Target, a CENP-V/GFA domain-containing protein: MIKQVGDTQIREKHLASCHCGAVVLELYLPNGIVNPRRCNCSMCRRRGAIAASVPLAGLKILKGQDALRQYQFNTCTAKHFFCGNCGIYTHHQRRSNPAEFGYNLGCLEGVDPFLLGEIPVCDGVNHPSDHKATPTN

Starting design, a 66-residue minibinder: QRTLAEILLEMDVTDPSVQAFLRNFVRNVGSPKAERLFRRLRATTDPAEKRRLIEELAEYDDPDFQ

This is the structural model for those sequences.
């Protein structure tokens, strides 16, 4: 878990937003940034975001419920949310852990994701939810 | 629906994430007045002035203004 990135301390209640400001989230991050990761699956490869995890109750939409759009693909189990005005992915409902949201670290206000150092790449091509017998890295 | 003013008035505007949001918001507005309002909001310790400045800044959150 990460509680500081560069000069920015991660607060228990921390704002995240899309680029245009139409969507504003409040994240409850008592343990800071948890499970920062990239993924090589077809969706994540195209959007290039670094994601992290938060419990469902730890993400509150303060503004822009009307602006949020949803996309699902494949088995239709993961829901990906993005701002319909500026197109920025903000968060997604995790397929592998439906008690959590993933969120776009690039939306976390005051946090430069390029200062996070080495971020692990999860194997989205052979994901554990698709093939339970195969370990992932 | 909650307005930007209502949201910001419930927040600690000295919090770094709120400051970062406001900096980007003011940059996107592109008005010298909004930049001056934000600079004054950062400088003031007077709660009444903070409230007025937040309310004035939030007026720029208008689709017709953009």
């Amino acid at each position: 878990m990460i509680k500081q990135v560069g000069d920015t301390q991660i607060r228990e209640k921390h704002l995240a937003s899309c680029h245009c400001g139409a969507v504003v989230l409040e994240l409850y991050l008592p343990n800071g940034i948890v499970n920062p990761r990239r993924c090589n699956c077809s969706m994540c490869r195209r959007r290039g975001a670094i994601a992290a995890s938060v419990p469902l109750a730890g993400l509150k939409i303060l503004k822009g419920q009307d602006a949020l759009r949803q996309y699902q693909f494949n088995t239709c189990t993961a829901k990906h949310f993005f701002c319909g005005n500026c197109g920025i992915y903000t968060h997604h409902q995790r397929r592998s852990n439906p008690a959590e949201f993933g969120y776009n670290l690039g939306c976390l206000e005051g946090v430069d994701p390029f200062l996070l150092g080495e971020i692990p790449v999860c194997d989205g091509v052979n994901h554990p939810s698709d093939h339970k017998a195969t370990p992932t890295n | 629906q909650r307005t930007l003013a209502e949201i910001l008035l419930e927040m600690d505007v000295t919090d770094p994430s709120v400051q970062a949001f406001l900096r980007n918001f003011v940059r996107n507005v592109g008005s010298p007045k909004a930049e001056r309002l934000f600079r004054r909001l950062r400088a003031t310790t007077d709660p009444a002035e903070k409230r007025r400045l937040i309310e004035e800044l939030a007026e720029y959150d208008d689709p017709d203004f953009q």

The site spans the target's strand residues K13, H14, L15, S17, V24, E26, L62 and K63, loop residues including R11, H19, E109 and G110, and a helical stretch at Q65. It mixes hydrophobic and charged side chains. All structures and outcomes here are model predictions, untested by experiment. Substitutions are always in the binder.

## Mutant 1: M11Y

Problem: Loop residue M11 has no defined contacts, since the starting design has no reliable pose. How does M11Y affect the bound state?

Solution: It is predicted to be stabilised, and this becomes the working design. Y11 rests against the target's K13 and L15 and hydrogen-bonds to its E26. The broad ring probably helps seat the binder.

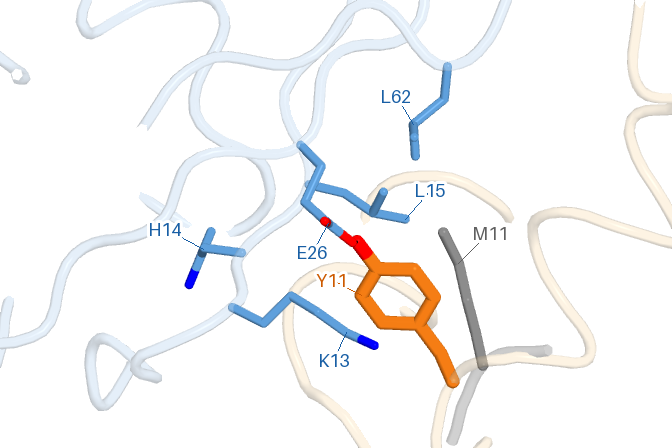
M11Y near the target's K13, L15 and E26, with the old side chain gray, the new one orange and target residues blue. Throughout, dashed lines are the polar contacts of just the one model drawn; a bond that most other predictions lack is treated as absent in the text.

## Mutant 2: S17Y

Problem: The binder's S17, in helix 2, touches the target's H14, L15 and E109 and hydrogen-bonds to the L15 backbone. How does S17Y rate for binding?

Solution: Harmful, most likely, and it is dropped. No reliable pose remains, perhaps because tyrosine is too large for this close approach.

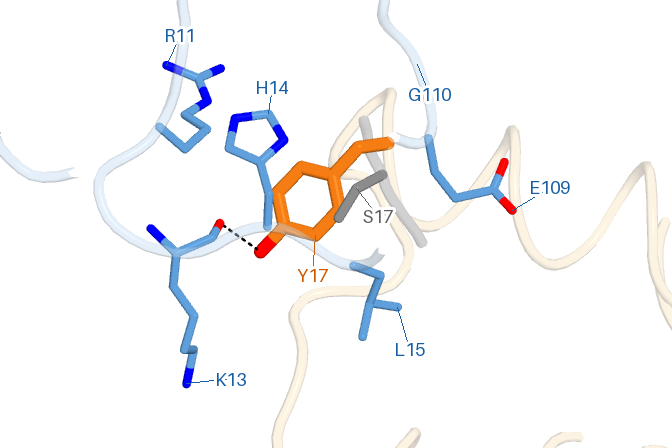
S17Y near the target's H14, L15 and E109.

## Mutant 3: L22I and N24H

Problem: In helix 2, L22 makes no lasting contact, while N24 hydrogen-bonds to the target's H19 backbone. Do L22I and N24H damage the interface?

Solution: No, predicted binding improves, and both are kept. I22 still has no steady partner, whereas H24 retains the bond and adds packing against H19. Elsewhere, the binder's F21 and D15 gain contact with the target's L15 and R11, respectively. Neither substitution can be credited alone.

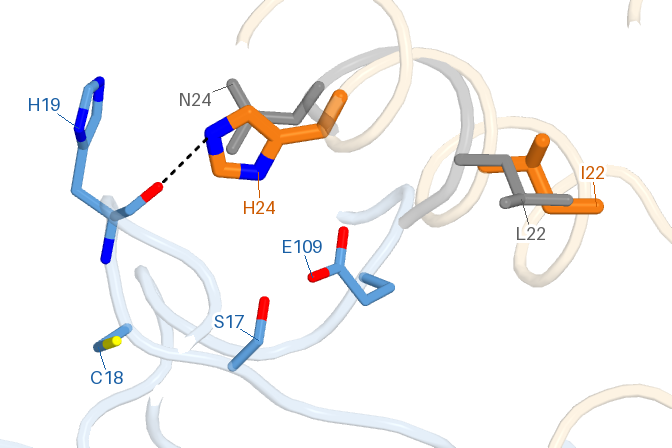
N24H and L22I, with the target's S17, H19 and E109.

## Mutant 4: K33G

Problem: K33, in helix 3, has no steady partner on the target. Any binding benefit from K33G?

Solution: Yes, a predicted benefit, and it is kept. G33 makes no lasting contact either, but the binder's H24 gains hydrogen bonds to the target's S17 and E109. Any effect is presumably indirect.

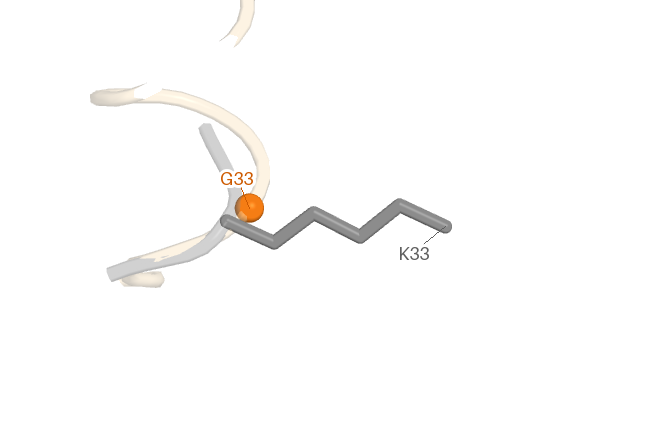
K33G, with no target residue close enough to draw.

## Mutant 5: Y11K and A20T

Problem: Y11 engages the target's K13, L15 and E26, and A20 in helix 2 grazes its E109 and G110. Would a Y11K, A20T mutant beat the working design?

Solution: Probably not; it is predicted to fall far short, with no dependable pose. Lysine removes the ring and puts a positive charge near the target's K13, but threonine may share the blame.

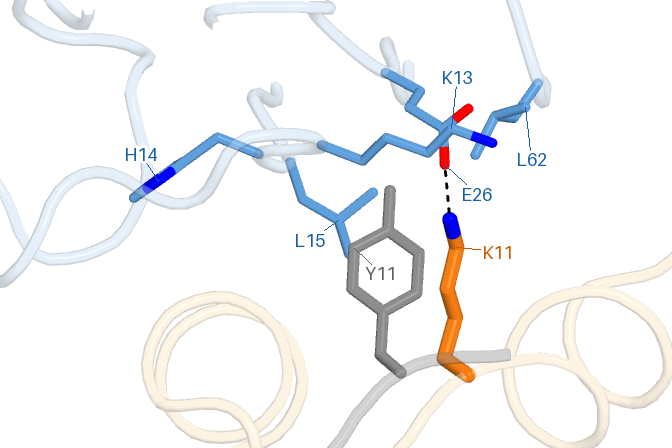
Y11K near the target's K13, L15 and E26.

## Mutant 6: A20G

Problem: A20 only brushes the target's E109 and G110. Does A20G enhance binding?

Solution: No, predicted binding is greatly diminished. G20 brushes the same residues, while the binder's H24 loses its bond to the target's S17. Glycine, like threonine, favors helices less than alanine does, so helix 2 may be less stable.

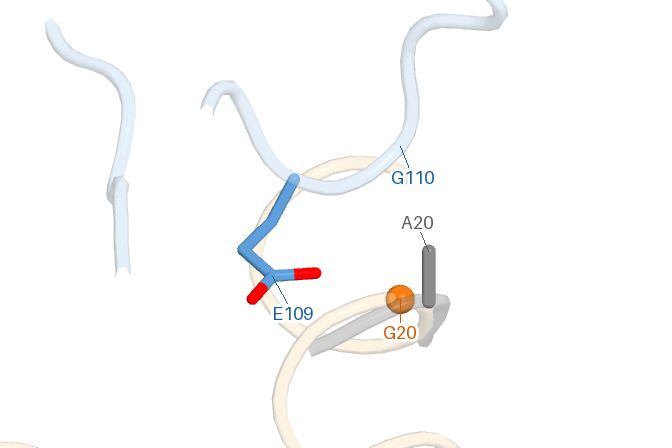
A20G beside the target's E109 and G110.

## Mutant 7: H24F

Problem: H24 lies against the target's H19 and hydrogen-bonds to that residue's backbone and to the target's S17 and E109. What does H24F do to the bound state?

Solution: It is strongly destabilised in the model, leaving no reliable pose. Phenylalanine offers a ring but cannot make the hydrogen bonds available to histidine or asparagine, which likely matters here.

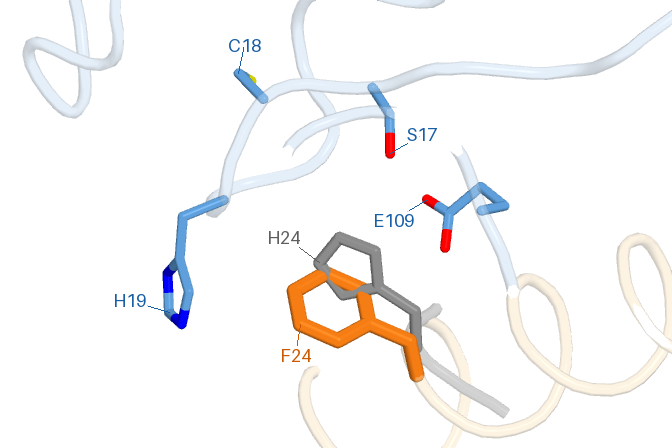
H24F overlaid on the earlier pose, near the target's S17, H19 and E109.

## Mutant 8: E10Y

Problem: E10, in helix 1, sits near the like charge of the target's E26. How does E10Y rate?

Solution: Very harmful, by prediction, with no settled pose. Removing the possible repulsion is not enough. The ring may be too bulky, or an acid may be useful near the target's K13.

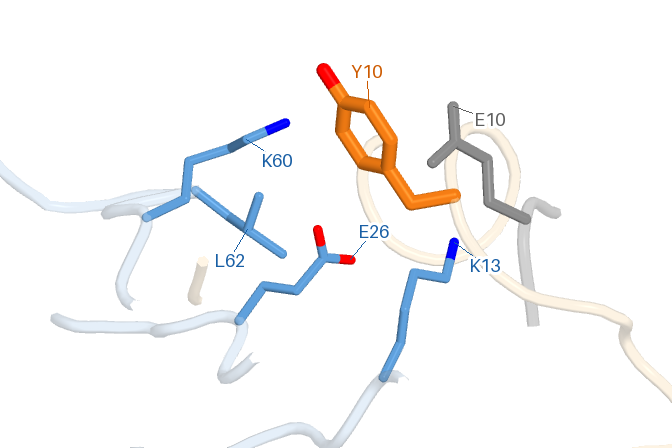
E10Y overlaid on the earlier pose, near the target's K13 and E26.

## Mutant 9: R2M and H24F

Problem: Loop residue R2 packs and pairs backbones with the target's L62, close to its positive K60. H24 bonds to the target's S17, H19 and E109. Do R2M and H24F damage the interface?

Solution: Yes, binding likely suffers badly, and the pose becomes uncertain. H24F does this alone, so little can be learned about R2M.

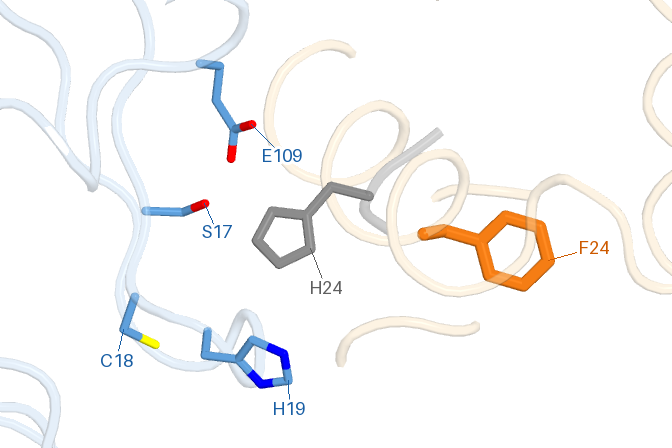
H24F overlaid on the earlier pose, beside the target's S17, H19 and E109.

## Mutant 10: R2L and E10D

Problem: R2 holds the target's L62 but lies near its K60, and E10 lies near its E26. Any binding benefit from R2L with E10D?

Solution: Yes, a predicted benefit, and both join the working design. L2 keeps the backbone bond without the like-charge pairing. D10, though still near E26, gains a salt bridge and a backbone hydrogen bond with the target's K13. Either change could help. The binder's H24 loses its bonds to the target's S17 and E109, so these appear dispensable.

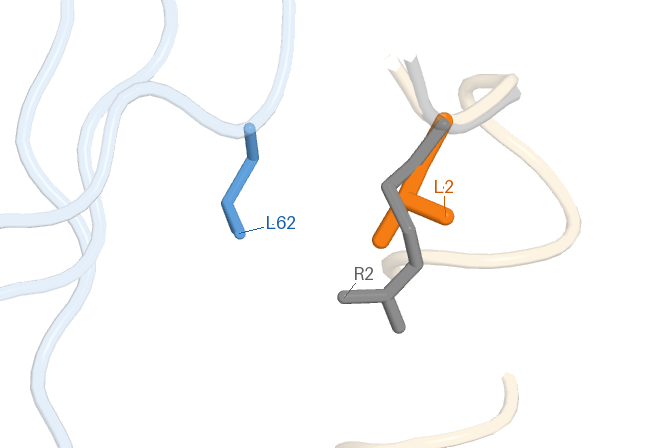
R2L beside the target's L62.

## Mutant 11: D15N and F21L

Problem: Loop residue D15 forms a salt bridge with the target's R11, and F21 in helix 2 covers its L15, V24 and E109. Would a D15N, F21L mutant outbind the working design?

Solution: Probably not; the model puts it far behind. N15 bonds to the target's K13 backbone but loses the salt bridge, and L21 reaches only E109. The binder's D10 also releases K13. Lost charge pairing and lost hydrophobic cover are both plausible causes.

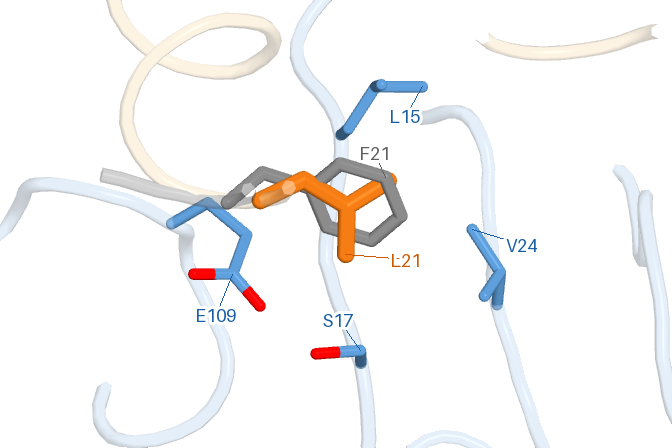
F21L near the target's L15, V24 and E109.

## Mutant 12: Y11W

Problem: Y11 packs against the target's K13 and L15 and bonds to its E26. Does Y11W enhance binding?

Solution: No, predicted binding is essentially unaltered, so Y11 stays. W11 spreads over the target's K13, H14, L15 and E26 without the hydrogen bond, while the binder's Q1 loses contacts. Gains and losses may cancel.

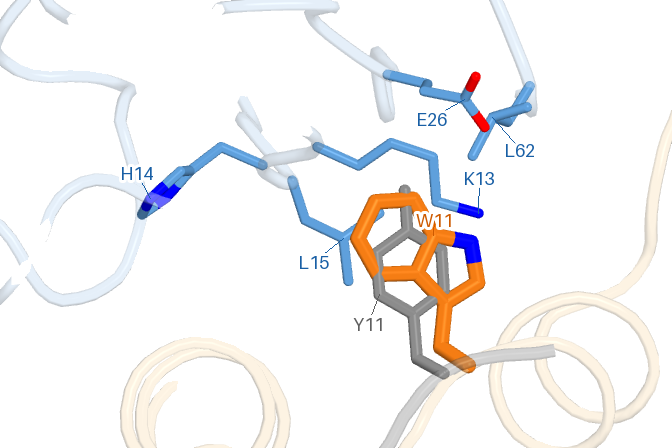
Y11W near the target's K13, H14, L15 and E26.

## Mutant 13: F21W

Problem: F21 lies over the target's L15, V24 and E109. How does F21W affect the bound state?

Solution: It is predicted to be greatly destabilised. W21 keeps those contacts and adds a bond to the target's S17, but the binder's Q1, D10 and D15 each lose a contact. The larger ring may shift the whole binder.

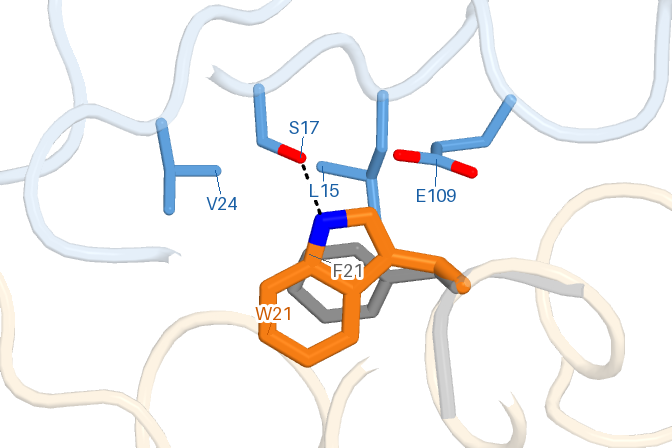
F21W near the target's L15, S17, V24 and E109.

## Mutant 14: D10N and D15M

Problem: D10 and D15 form salt bridges with the target's K13 and R11, respectively. How do D10N and D15M rate together?

Solution: Very harmful, most likely. N10 has no steady partner, and M15 merely rests against K13. Losing both bridges probably explains the result, though their shares cannot be separated.

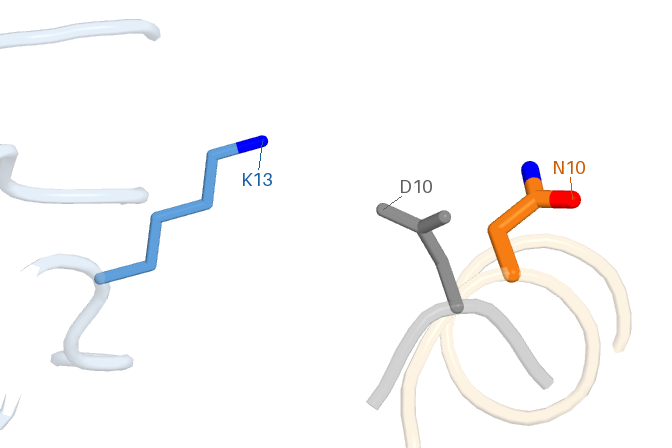
D10N beside the target's K13.

## Mutant 15: L2V and D10Y

Problem: L2 pairs backbones with the target's L62, and D10 bridges to its K13. Do L2V and D10Y damage the interface?

Solution: Yes, predicted binding suffers greatly. V2 keeps its bond and adds packing on L62, while Y10 hydrogen-bonds to K13 without a salt bridge. Given E10Y, tyrosine is the likelier cause.

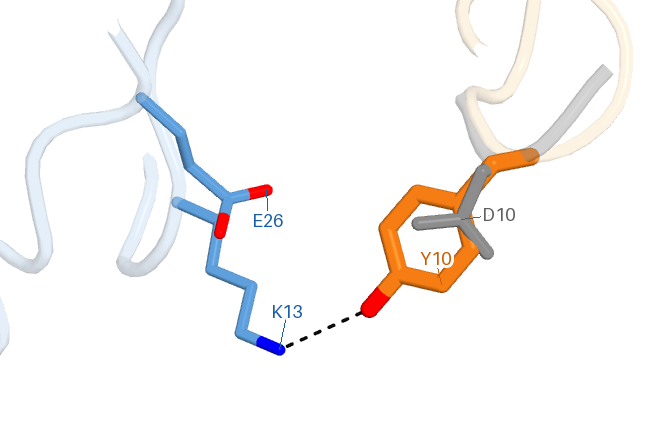
D10Y near the target's K13 and E26.

## Mutant 16: L2A and Y11F

Problem: L2 bonds to the target's L62 backbone, and Y11 meets its K13, L15 and E26. Any binding benefit from L2A with Y11F?

Solution: No predicted benefit or harm, and neither is kept. A2 retains the backbone bond, and F11 packs against all three partners. Unless the changes offset each other, neither the leucine side chain nor the tyrosine hydroxyl is essential.

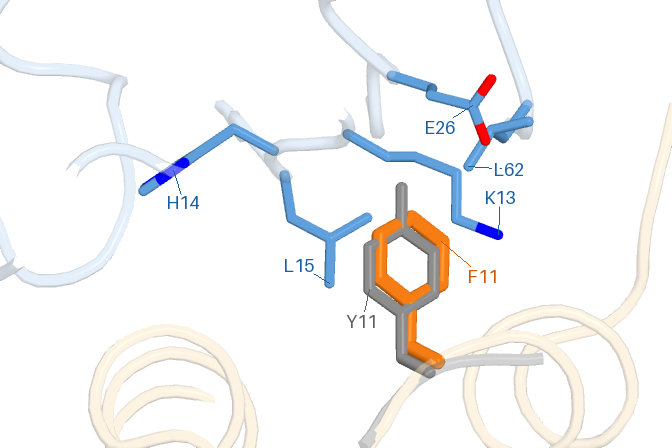
Y11F near the target's K13, L15 and E26.

## Mutant 17: I7M

Problem: I7, in helix 1, nestles among the target's L15, V24, L62 and K63. Would I7M beat the working design at binding?

Solution: Probably not; it is expected to fall short. M7 loses L15, and the binder's D10 loses its backbone bond with the target's K13. Branched isoleucine may fit this patch better than flexible methionine.

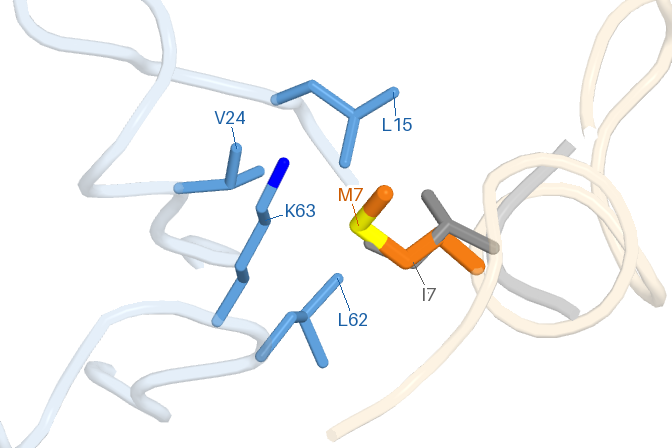
I7M among the target's L15, V24, L62 and K63.

## Mutant 18: D10E

Problem: D10 holds the target's K13 through a salt bridge and a backbone bond, near its E26. Does D10E enhance binding?

Solution: No, predicted binding falls sharply, and no reliable pose remains. The charge is unchanged, so the shorter reach of aspartate seems important. This supports a role for E10D in the earlier paired gain.

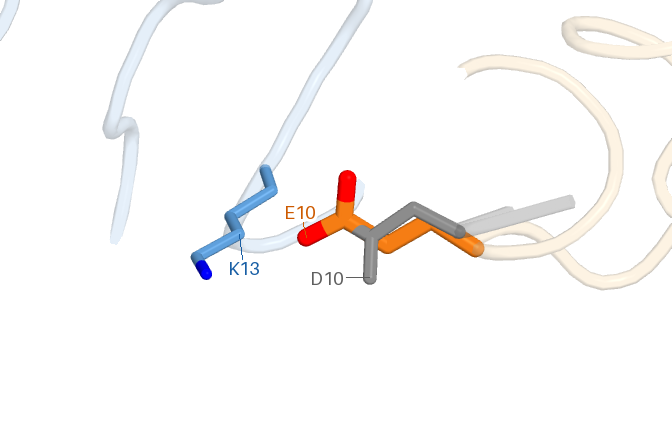
D10E beside the target's K13.

## Mutant 19: P16I and N28E

Problem: In helix 2, P16 has no lasting contact, and N28 bonds to the target's H19 backbone. How do P16I and N28E affect the bound state?

Solution: It is predicted to be about the same, so neither is kept. I16 touches the target's D7, while E28 only grazes H19. The new contact may offset the lost bond, or both may be minor.

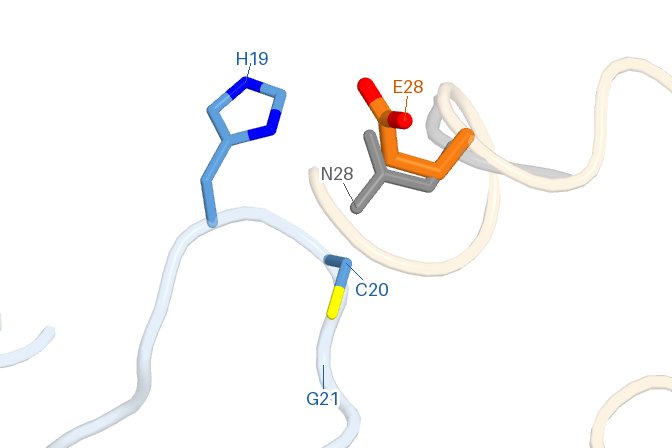
N28E near the target's H19, C20 and G21.

## What this target favors

The best design is mutant 10, carrying R2L, E10D, M11Y, L22I, N24H and K33G. It has a confidently modelled interface and is predicted to bind far better than the start.

Final design: QLTLAEILLDYDVTDPSVQAFIRHFVRNVGSPGAERLFRRLRATTDPAEKRRLIEELAEYDDPDFQ

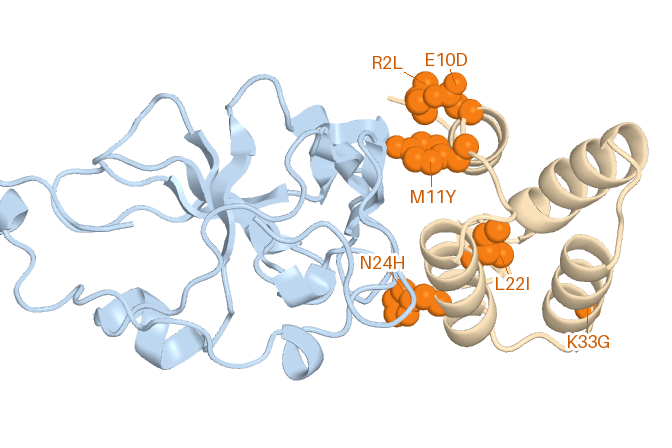
The final complex, with the target pale blue, the binder pale orange and side chains that differ from the start as orange spheres.

The predictions favor covering the target's L15 and V24 with isoleucine at binder position 7 and phenylalanine at 21. An aromatic ring at 11 suits the target's K13 and L15, with tyrosine, tryptophan and phenylalanine all apparently tolerated.

Around this core, they favor aspartate at 10 for the target's K13 and a hydrogen-bonding histidine at 24 for its H19. Aspartate at 15 pairs with the target's R11, although it is never changed alone. The binder's Q1 and L2 bond to the target's backbone around L62 to Q65, and its D61 bridges to the target's K63.

The predictions argue against methionine at 7, glutamate or tyrosine at 10, tyrosine in place of the small serine at 17, glycine at 20, tryptophan at 21 and phenylalanine at 24.